Scientist: The target is an aminoacyl-tRNA synthetase class I anticodon-binding domain-containing protein from a Candidatus Bathyarchaeota archaeon: MKAVTLTPQEAEAVKALMDALRAAEGEDEFQSAVFDVARAAGMRPGKLFRVLYQILLGRPQGPRFGPYVVAMGKESVIRELEKTVSGR

The starting binder is a nanobody: QVQLVESGGGLVQAGGSLRLSCGASGTIGIILIMGWYRQASGKQRELVASIFLSGLTKYADSVKGRFTISRDNAKNTVYLQMNSLKPEDTAVYYCKASGSLPLTDSDYWGQGTQVTVSS

A model of the two together, with the target as the first chain:
Amino acid sequence: MKAVTLTPQEAEAVKALMDALRAAEGEDEFQSAVFDVARAAGMRPGKLFRVLYQILLGRPQGPRFGPYVVAMGKESVIRELEKTVSGR
Amino acid sequence: QVQLVESGGGLVQAGGSLRLSCGASGTIGIILIMGWYRQASGKQRELVASIFLSGLTKYADSVKGRFTISRDNAKNTVYLQMNSLKPEDTAVYYCKASGSLPLTDSDYWGQGTQVTVSS
């Protein structure tokens, strides 16, 4: 299994996204959260999306993030992100 | 470290208006989500309104059309305009900040401001 190695900036962004997702409800808020985190972190949104899909799907592309979170469940997505930032 | 300072609470007659303000002080990064919660005596704290960095808003059904949340990102300040107030809006209103960059501990809460709506 290829572990996802995050830069410090990427790890910080993923942790902030987990906080934003916990506060979000619904597809639009989930989608907007990625853009908000990317802006706050000084990161291009495309880079953050690629990092997220590498974690969640094992590849740099995926479906639209908002609908994906609705389909998979917010808590499941957060749990997978937490495993990666915790080094598990 | 984030310190949240609320203002604008008080006593108002039904049908009246109040404007709450909450400033986040200290050297902090960018706050992702700011919001207002309220807790009436003997009840659980509930979300009133929240606003994301982008300006996306969410409201409790009980306040839609009467309350408006807004934020000033440059000042890390959130506002709650409360119109057409009802006695059932009586509660302690708490400001909340969730998510920040650079990262801090999870959530920050203000100490609360009392809003009392008389009939």
């Amino acid at each position: 299994m290829k572990a996802v190695t995050l830069t410090p900036q990427e790890a910080e962004a993923v942790k902030a996204l987990m906080d934003a997702l916990r506060a979000a409800e619904g597809e639009d808020e989930f989608q907007s959260a990625v853009f908000d985190v990317a802006r706050a972190a000084g990161m291009r949104p495309g880079k953050l999306f690629r990092v997220l899909y590498q974690i969640l799907l094992g590849r740099p592309q995926g479906p639209r993030f908002g609908p994906y979170v609705v389909a998979m469940g917010k808590e499941s997505v957060i749990r997978e992100l937490e495993k990666t930032v915790s080094g598990r | 470290q984030v310190q949240l300072v609320e203002s604008g609470g008080g006593l108002v007659q039904a049908g009246g208006s109040l404007r709450l303000s909450c400033g986040a002080s200290g050297t902090i990064g960018i706050i992702l989500i700011m919001g207002w919660y309220r807790q009436a005596s003997g009840k659980q704290r509930e979300l009133v309104a929240s606003i994301f960095l982008s300006g996306l808003t969410k409201y409790a059904d009980s306040v839609k059309g009467r309350f408006t949340i807004s934020r000033d990102n440059a000042k890390n300040t959130v506002y709650l305009q409360m119109n057409s107030l009802k006695p059932e809006d009586t509660a302690v209103y708490y400001c909340k900040a969730s998510g920040s960059l650079p990262l801090t501990d999870s959530d920050y809460w203000g100490q609360g401001t009392q809003v009392t709506v008389s009939s």

How does it sit?

Colleague: Against a largely helical surface where alanines lie among charged residues. With both chains numbered sequentially, CDR1 covers target A16, A20, A23, V37 and A40. CDR2 meets the target between A24 and R39, while CDR3 reaches its E12, K15, A16, A40 and A41. Structures and binding outcomes here are all predictions, with no measured affinities behind them.

Scientist: The first mutant is I33A/L103F. Binder I33 rests on target A20 and A23, while L103 lies against E12, K15 and A16, its backbone hydrogen-bonding to E12. What happens?

Colleague: Predicted binding is weaker, and no reliable pose emerges. A hollow at 33 or crowding at 103 could be responsible.

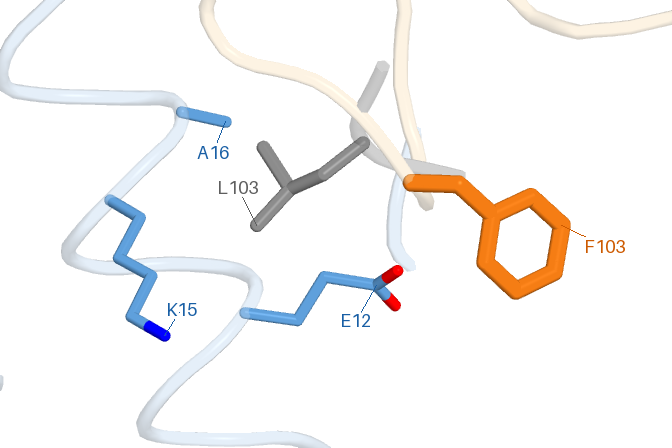
L103F on the earlier pose beside target E12, K15 and A16, with the old side chain gray, the new orange and target residues blue. These views use one predicted model apiece and draw its polar contacts as dashes; the text follows the consensus of the predictions, so the two can differ.

Scientist: What about I33Y/L101Y/P102L? Besides I33, that replaces L101, which covers target E12, A16, A40 and A41, and P102, which grazes E12.

Colleague: The combination is predicted to destabilize the complex. Its placement is uncertain, so contacts cannot say which enlargement is responsible.

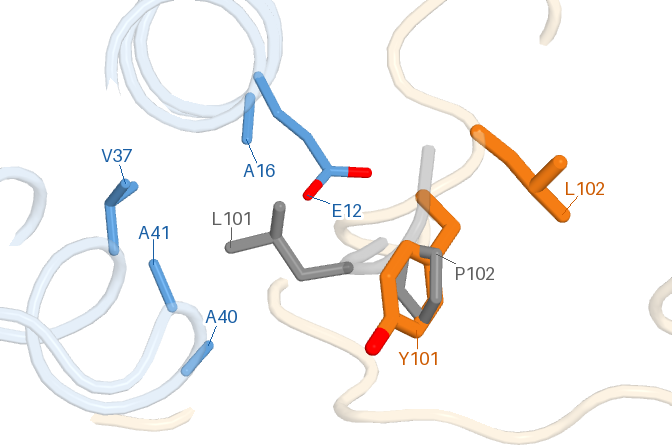
L101Y/P102L on the earlier pose, near target E12, A16 and A40.

Scientist: And F52W/L103A? F52, in CDR2, lies on target A24 and E29, and L103 is against E12, K15 and A16.

Colleague: Predicted binding is much stronger, making this the baseline. W52 adds packing on target A20 and A33 and a hydrogen bond to E29. A103 keeps the backbone bond to E12, and binder L53 and D105 gain backbone bonds to target D36 and D19. Tryptophan's broad ring and NH plausibly suit alanines bordered by an acid, though the edits share the credit.

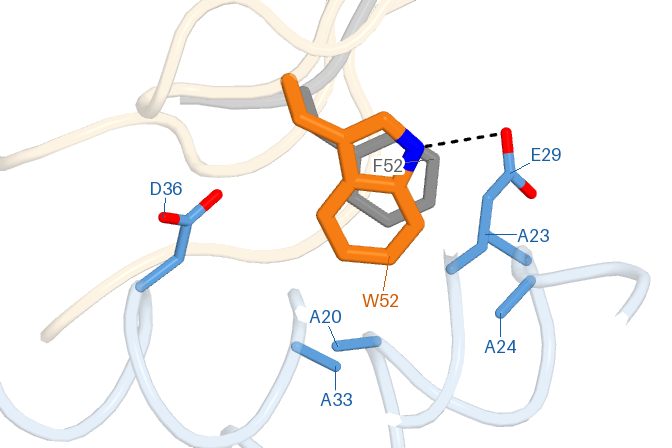
F52W among target A20, A24, E29 and A33.

Scientist: From there, L53Y/A103G? L53 touches target D36 and bonds to it through the backbone; A103 sits on K15 and A16.

Colleague: Predicted binding is far weaker. Y53 adds target R39, but G103 retains only its backbone bond, W52 loses its bond to E29, and I33 leaves A20. Glycine may remove useful packing and loosen the loop, although tyrosine could also contribute.

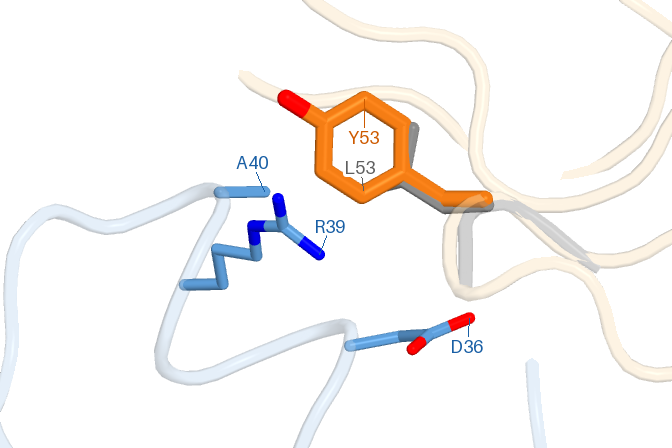
L53Y beside target D36, R39 and A40.

Scientist: Next is L56F/S98T/P102Y. L56 leans on target E29, while S98 and P102 just brush A23 and E12.

Colleague: Together they are predicted to destabilize the complex greatly. Without a dependable pose, the cause stays unresolved.

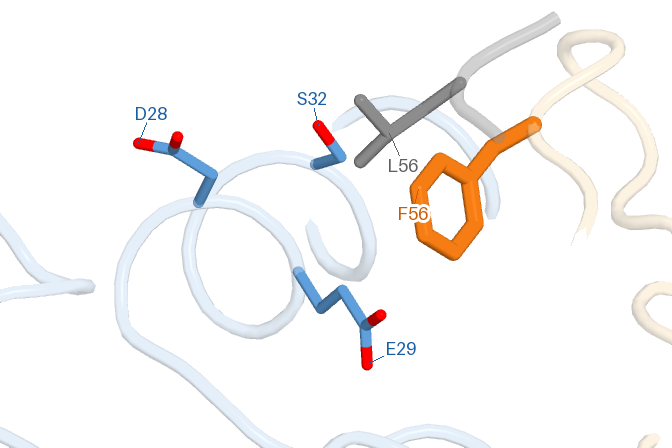
L56F near target D28, E29 and S32.

Scientist: D105T alone? Binder D105 forms a salt bridge with target R22 and a backbone bond to D19, whose negative charge is close to its own.

Colleague: Predicted binding is about the same, and the baseline stays. T105 keeps the backbone bond. Losing both an attraction and a repulsion probably evens out.

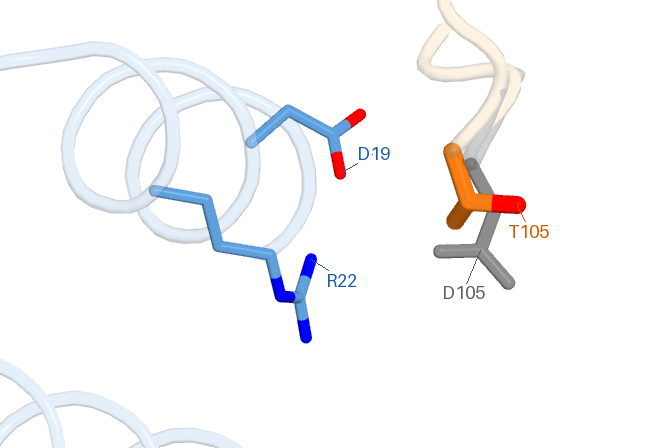
D105T with target D19 and R22.

Scientist: How about L101A? The leucine now spans target A16, A40 and A41.

Colleague: That weakens predicted binding. Alanine reaches only A40, suggesting that these small target residues leave space the binder needs to fill.

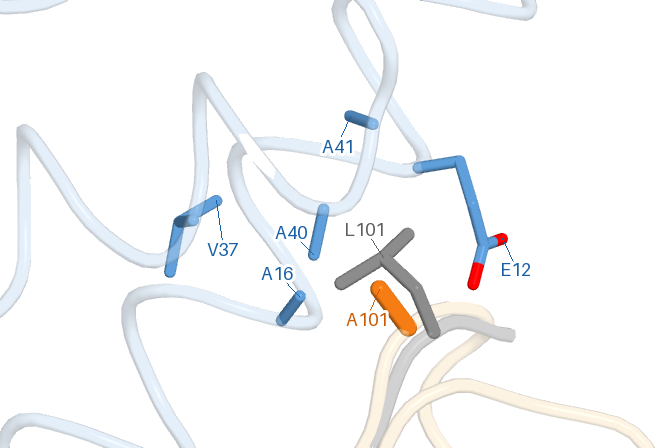
L101A facing target A16, A40 and A41.

Scientist: In CDR1, L32Y/I33L? L32 contacts target A16 and V37, and I33 contacts A20.

Colleague: The pair is predicted to be strongly destabilizing. Y32 adds target A20 and D36, L33 shifts to A23, and L101 trades A16 for E12. The ring may disturb its neighbours' fit, but the contacts don't clearly explain so large a loss.

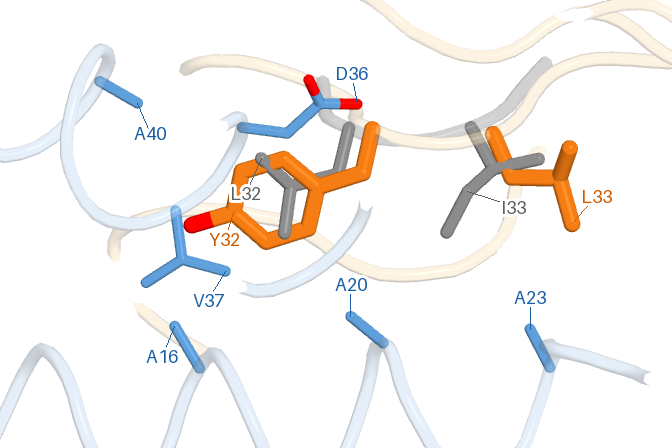
L32Y/I33L near target A16, A20, A23 and V37.

Scientist: Then S100H/L101Y/D105N? S100 skims target A16, L101 covers A16, A40 and A41, and D105 sits by D19 and R22.

Colleague: Predicted binding is stronger, and this becomes the baseline. Y101 keeps leucine's contacts and adds target E12, which P102 now packs against too. H100 only skims A16. N105 keeps the backbone bond while shedding both charge interactions. Fuller coverage by tyrosine is a plausible reason, but it isn't isolated, and the same edit appeared in an earlier mutant with weaker predicted binding.

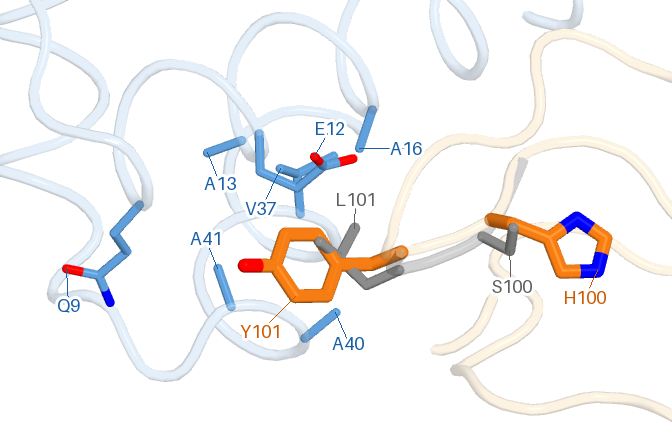
S100H/L101Y near target E12, A16, A40 and A41.

Scientist: What does L56I do? That leucine rests against target E29.

Colleague: It is predicted to destabilize the complex. I56 makes only glancing contact with target D28, E29 and S32. Branching nearer the backbone probably costs the reach that leucine provides.

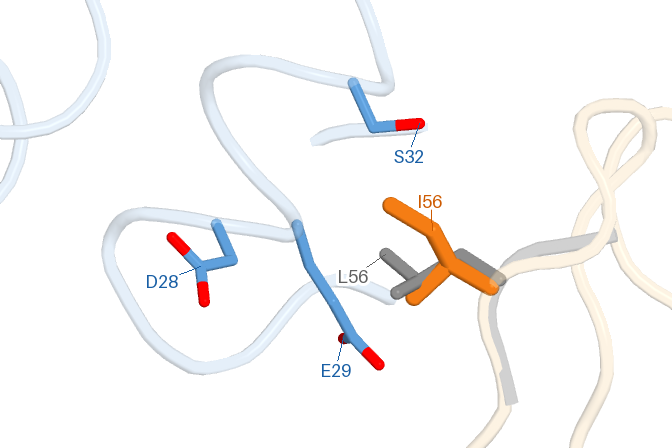
L56I beside target D28, E29 and S32.

Scientist: And Y101D/A103V? Y101 covers target E12, A16, A40 and A41; A103 touches K15 and A16 and bonds to E12.

Colleague: Predicted binding is much weaker, with no trustworthy pose. Aspartate would put a negative charge on alanines near target E12, and valine might crowd the helix. Either could matter.

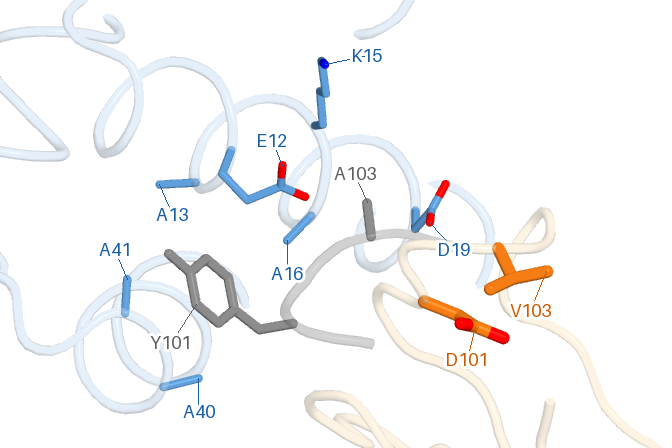
Y101D/A103V on the earlier pose, near target E12, K15, A16 and A40.

Scientist: What about S54L? Binder S54 hydrogen-bonds to target S32 and D36, with a backbone bond to D36 as well.

Colleague: The edit is predicted to stabilize the complex and joins the baseline. L54 keeps the backbone bond and packs against target F35, D36 and R39. Binder W52 gains contact with D36, L53 with A40, and T104 a backbone bond to D19, though K58 loses its salt bridge to E25. Burying nonpolar surface likely outweighs serine's hydrogen bonds, which water can replace.

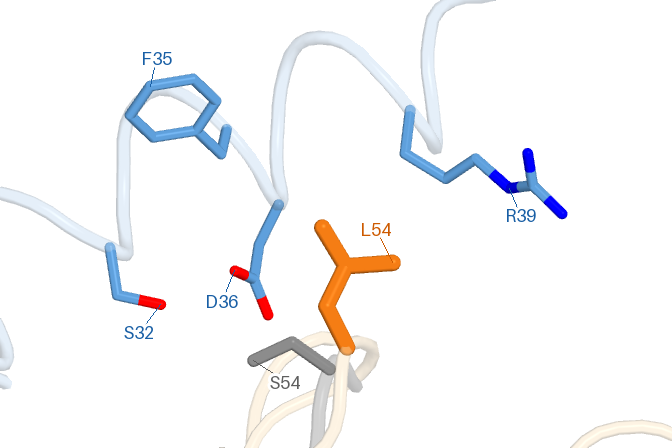
S54L among target S32, F35, D36 and R39.

Scientist: Now L32I/L53F? Both leucines touch target D36, and L53 also meets R39 and A40.

Colleague: Predicted binding hardly changes, so the baseline holds. The new residues keep the same partners, including the backbone bond from 53 to D36. The ring apparently finds nothing extra to cover.

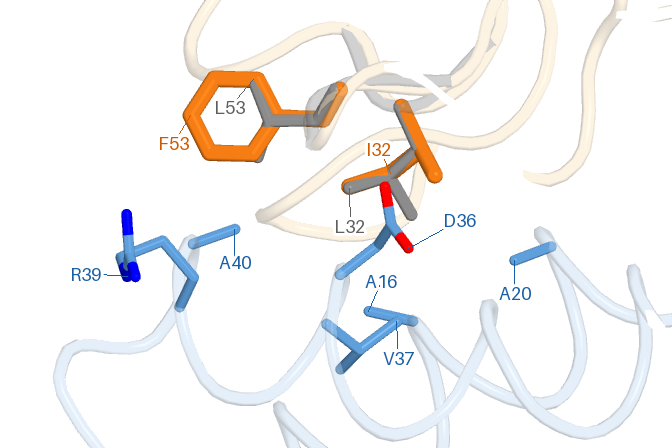
L32I/L53F near target D36, R39 and A40.

Scientist: Y101W by itself? The tyrosine still lies across target E12, A16, A40 and A41.

Colleague: Predicted binding becomes far weaker. W101 has no stable contact with the target. H100 picks up target E12, K15 and A16, while P102 loses E12 and A103 loses both K15 and its bond to E12. The double ring seems too large for the site, forcing CDR3 to rearrange.

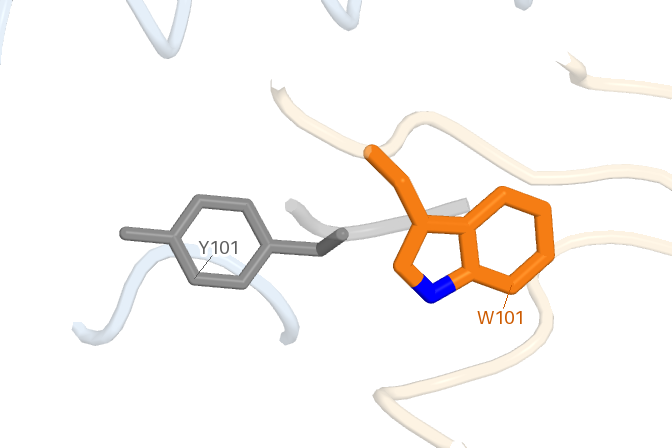
Y101W with the old binder laid onto the new pose and no target residue near enough to draw.

Scientist: And K58V/Y101K? K58 now forms a salt bridge with target E29, and Y101 covers that same patch by E12.

Colleague: This mutant is predicted to destabilize the complex severely, and its pose is unsettled. Removing the salt bridge could contribute, as could placing lysine's charge over alanines.

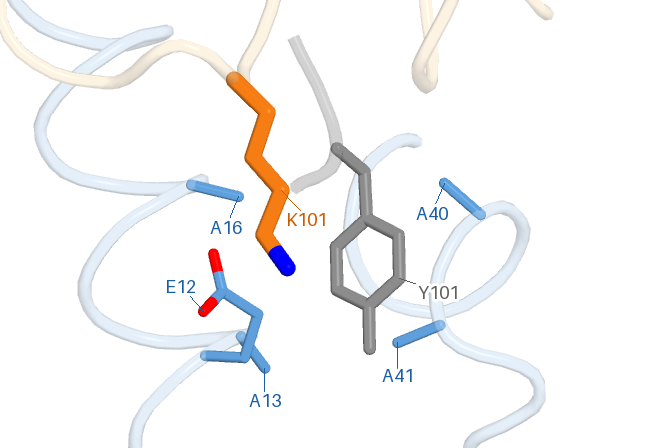
Y101K on the earlier pose, near target E12, A16, A40 and A41.

Scientist: What about T104K? The backbone of T104 bonds to target D19.

Colleague: Predicted binding is essentially unchanged, and the edit isn't kept. K104 preserves that bond but forms no salt bridge, so the backbone probably matters more than the side chain here.

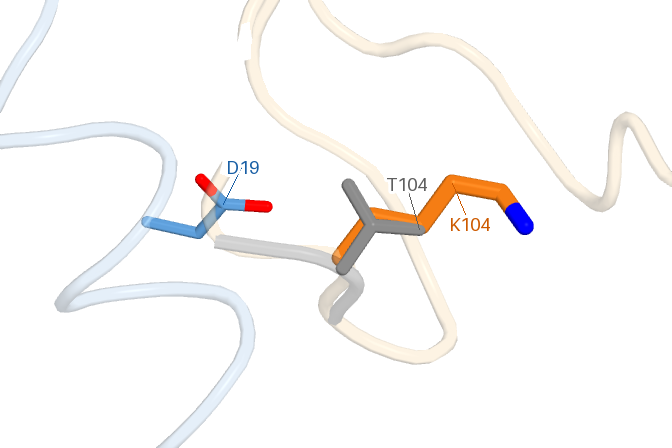
T104K beside target D19.

Scientist: Which design is best overall?

Colleague: The one carrying F52W/S54L/S100H/L101Y/L103A/D105N, with a confidently modelled interface and much stronger predicted binding than the start: QVQLVESGGGLVQAGGSLRLSCGASGTIGIILIMGWYRQASGKQRELVASIWLLGLTKYADSVKGRFTISRDNAKNTVYLQMNSLKPEDTAVYYCKASGHYPATNSDYWGQGTQVTVSS

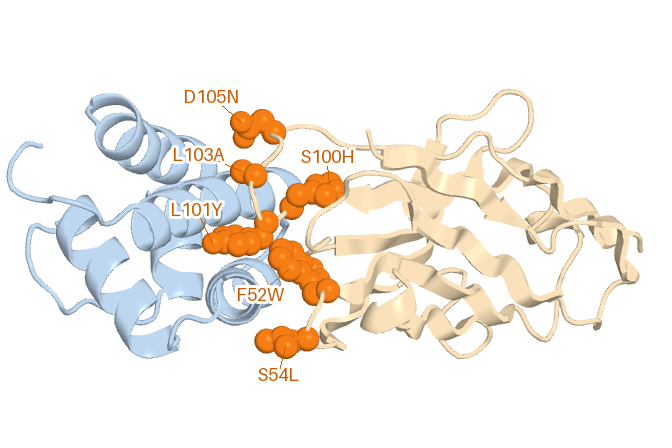
The final complex, with the target pale blue, the binder pale orange and the changed side chains as orange spheres.

Scientist: So what does this target want?

Colleague: The predictions favor nonpolar side chains sized to each patch. In CDR2, that means tryptophan at 52 over target A20, A24 and A33, bonding to E29; leucine at 54 against F35 and R39; and leucine rather than isoleucine at 56. In CDR3, they favor tyrosine at 101 across target A16, A40 and A41, with alanine at 103, though both arrived alongside other edits.

Backbone bonds to target E12, D19 and D36 complete the interface, and binder 104 and 105 tolerate some side-chain variation. The predictions argue against alanine or tryptophan at 101. Less certainly, since the evidence comes from combined edits, they discourage charge at 101, glycine or larger residues at 103, and tyrosine at 32 or 33.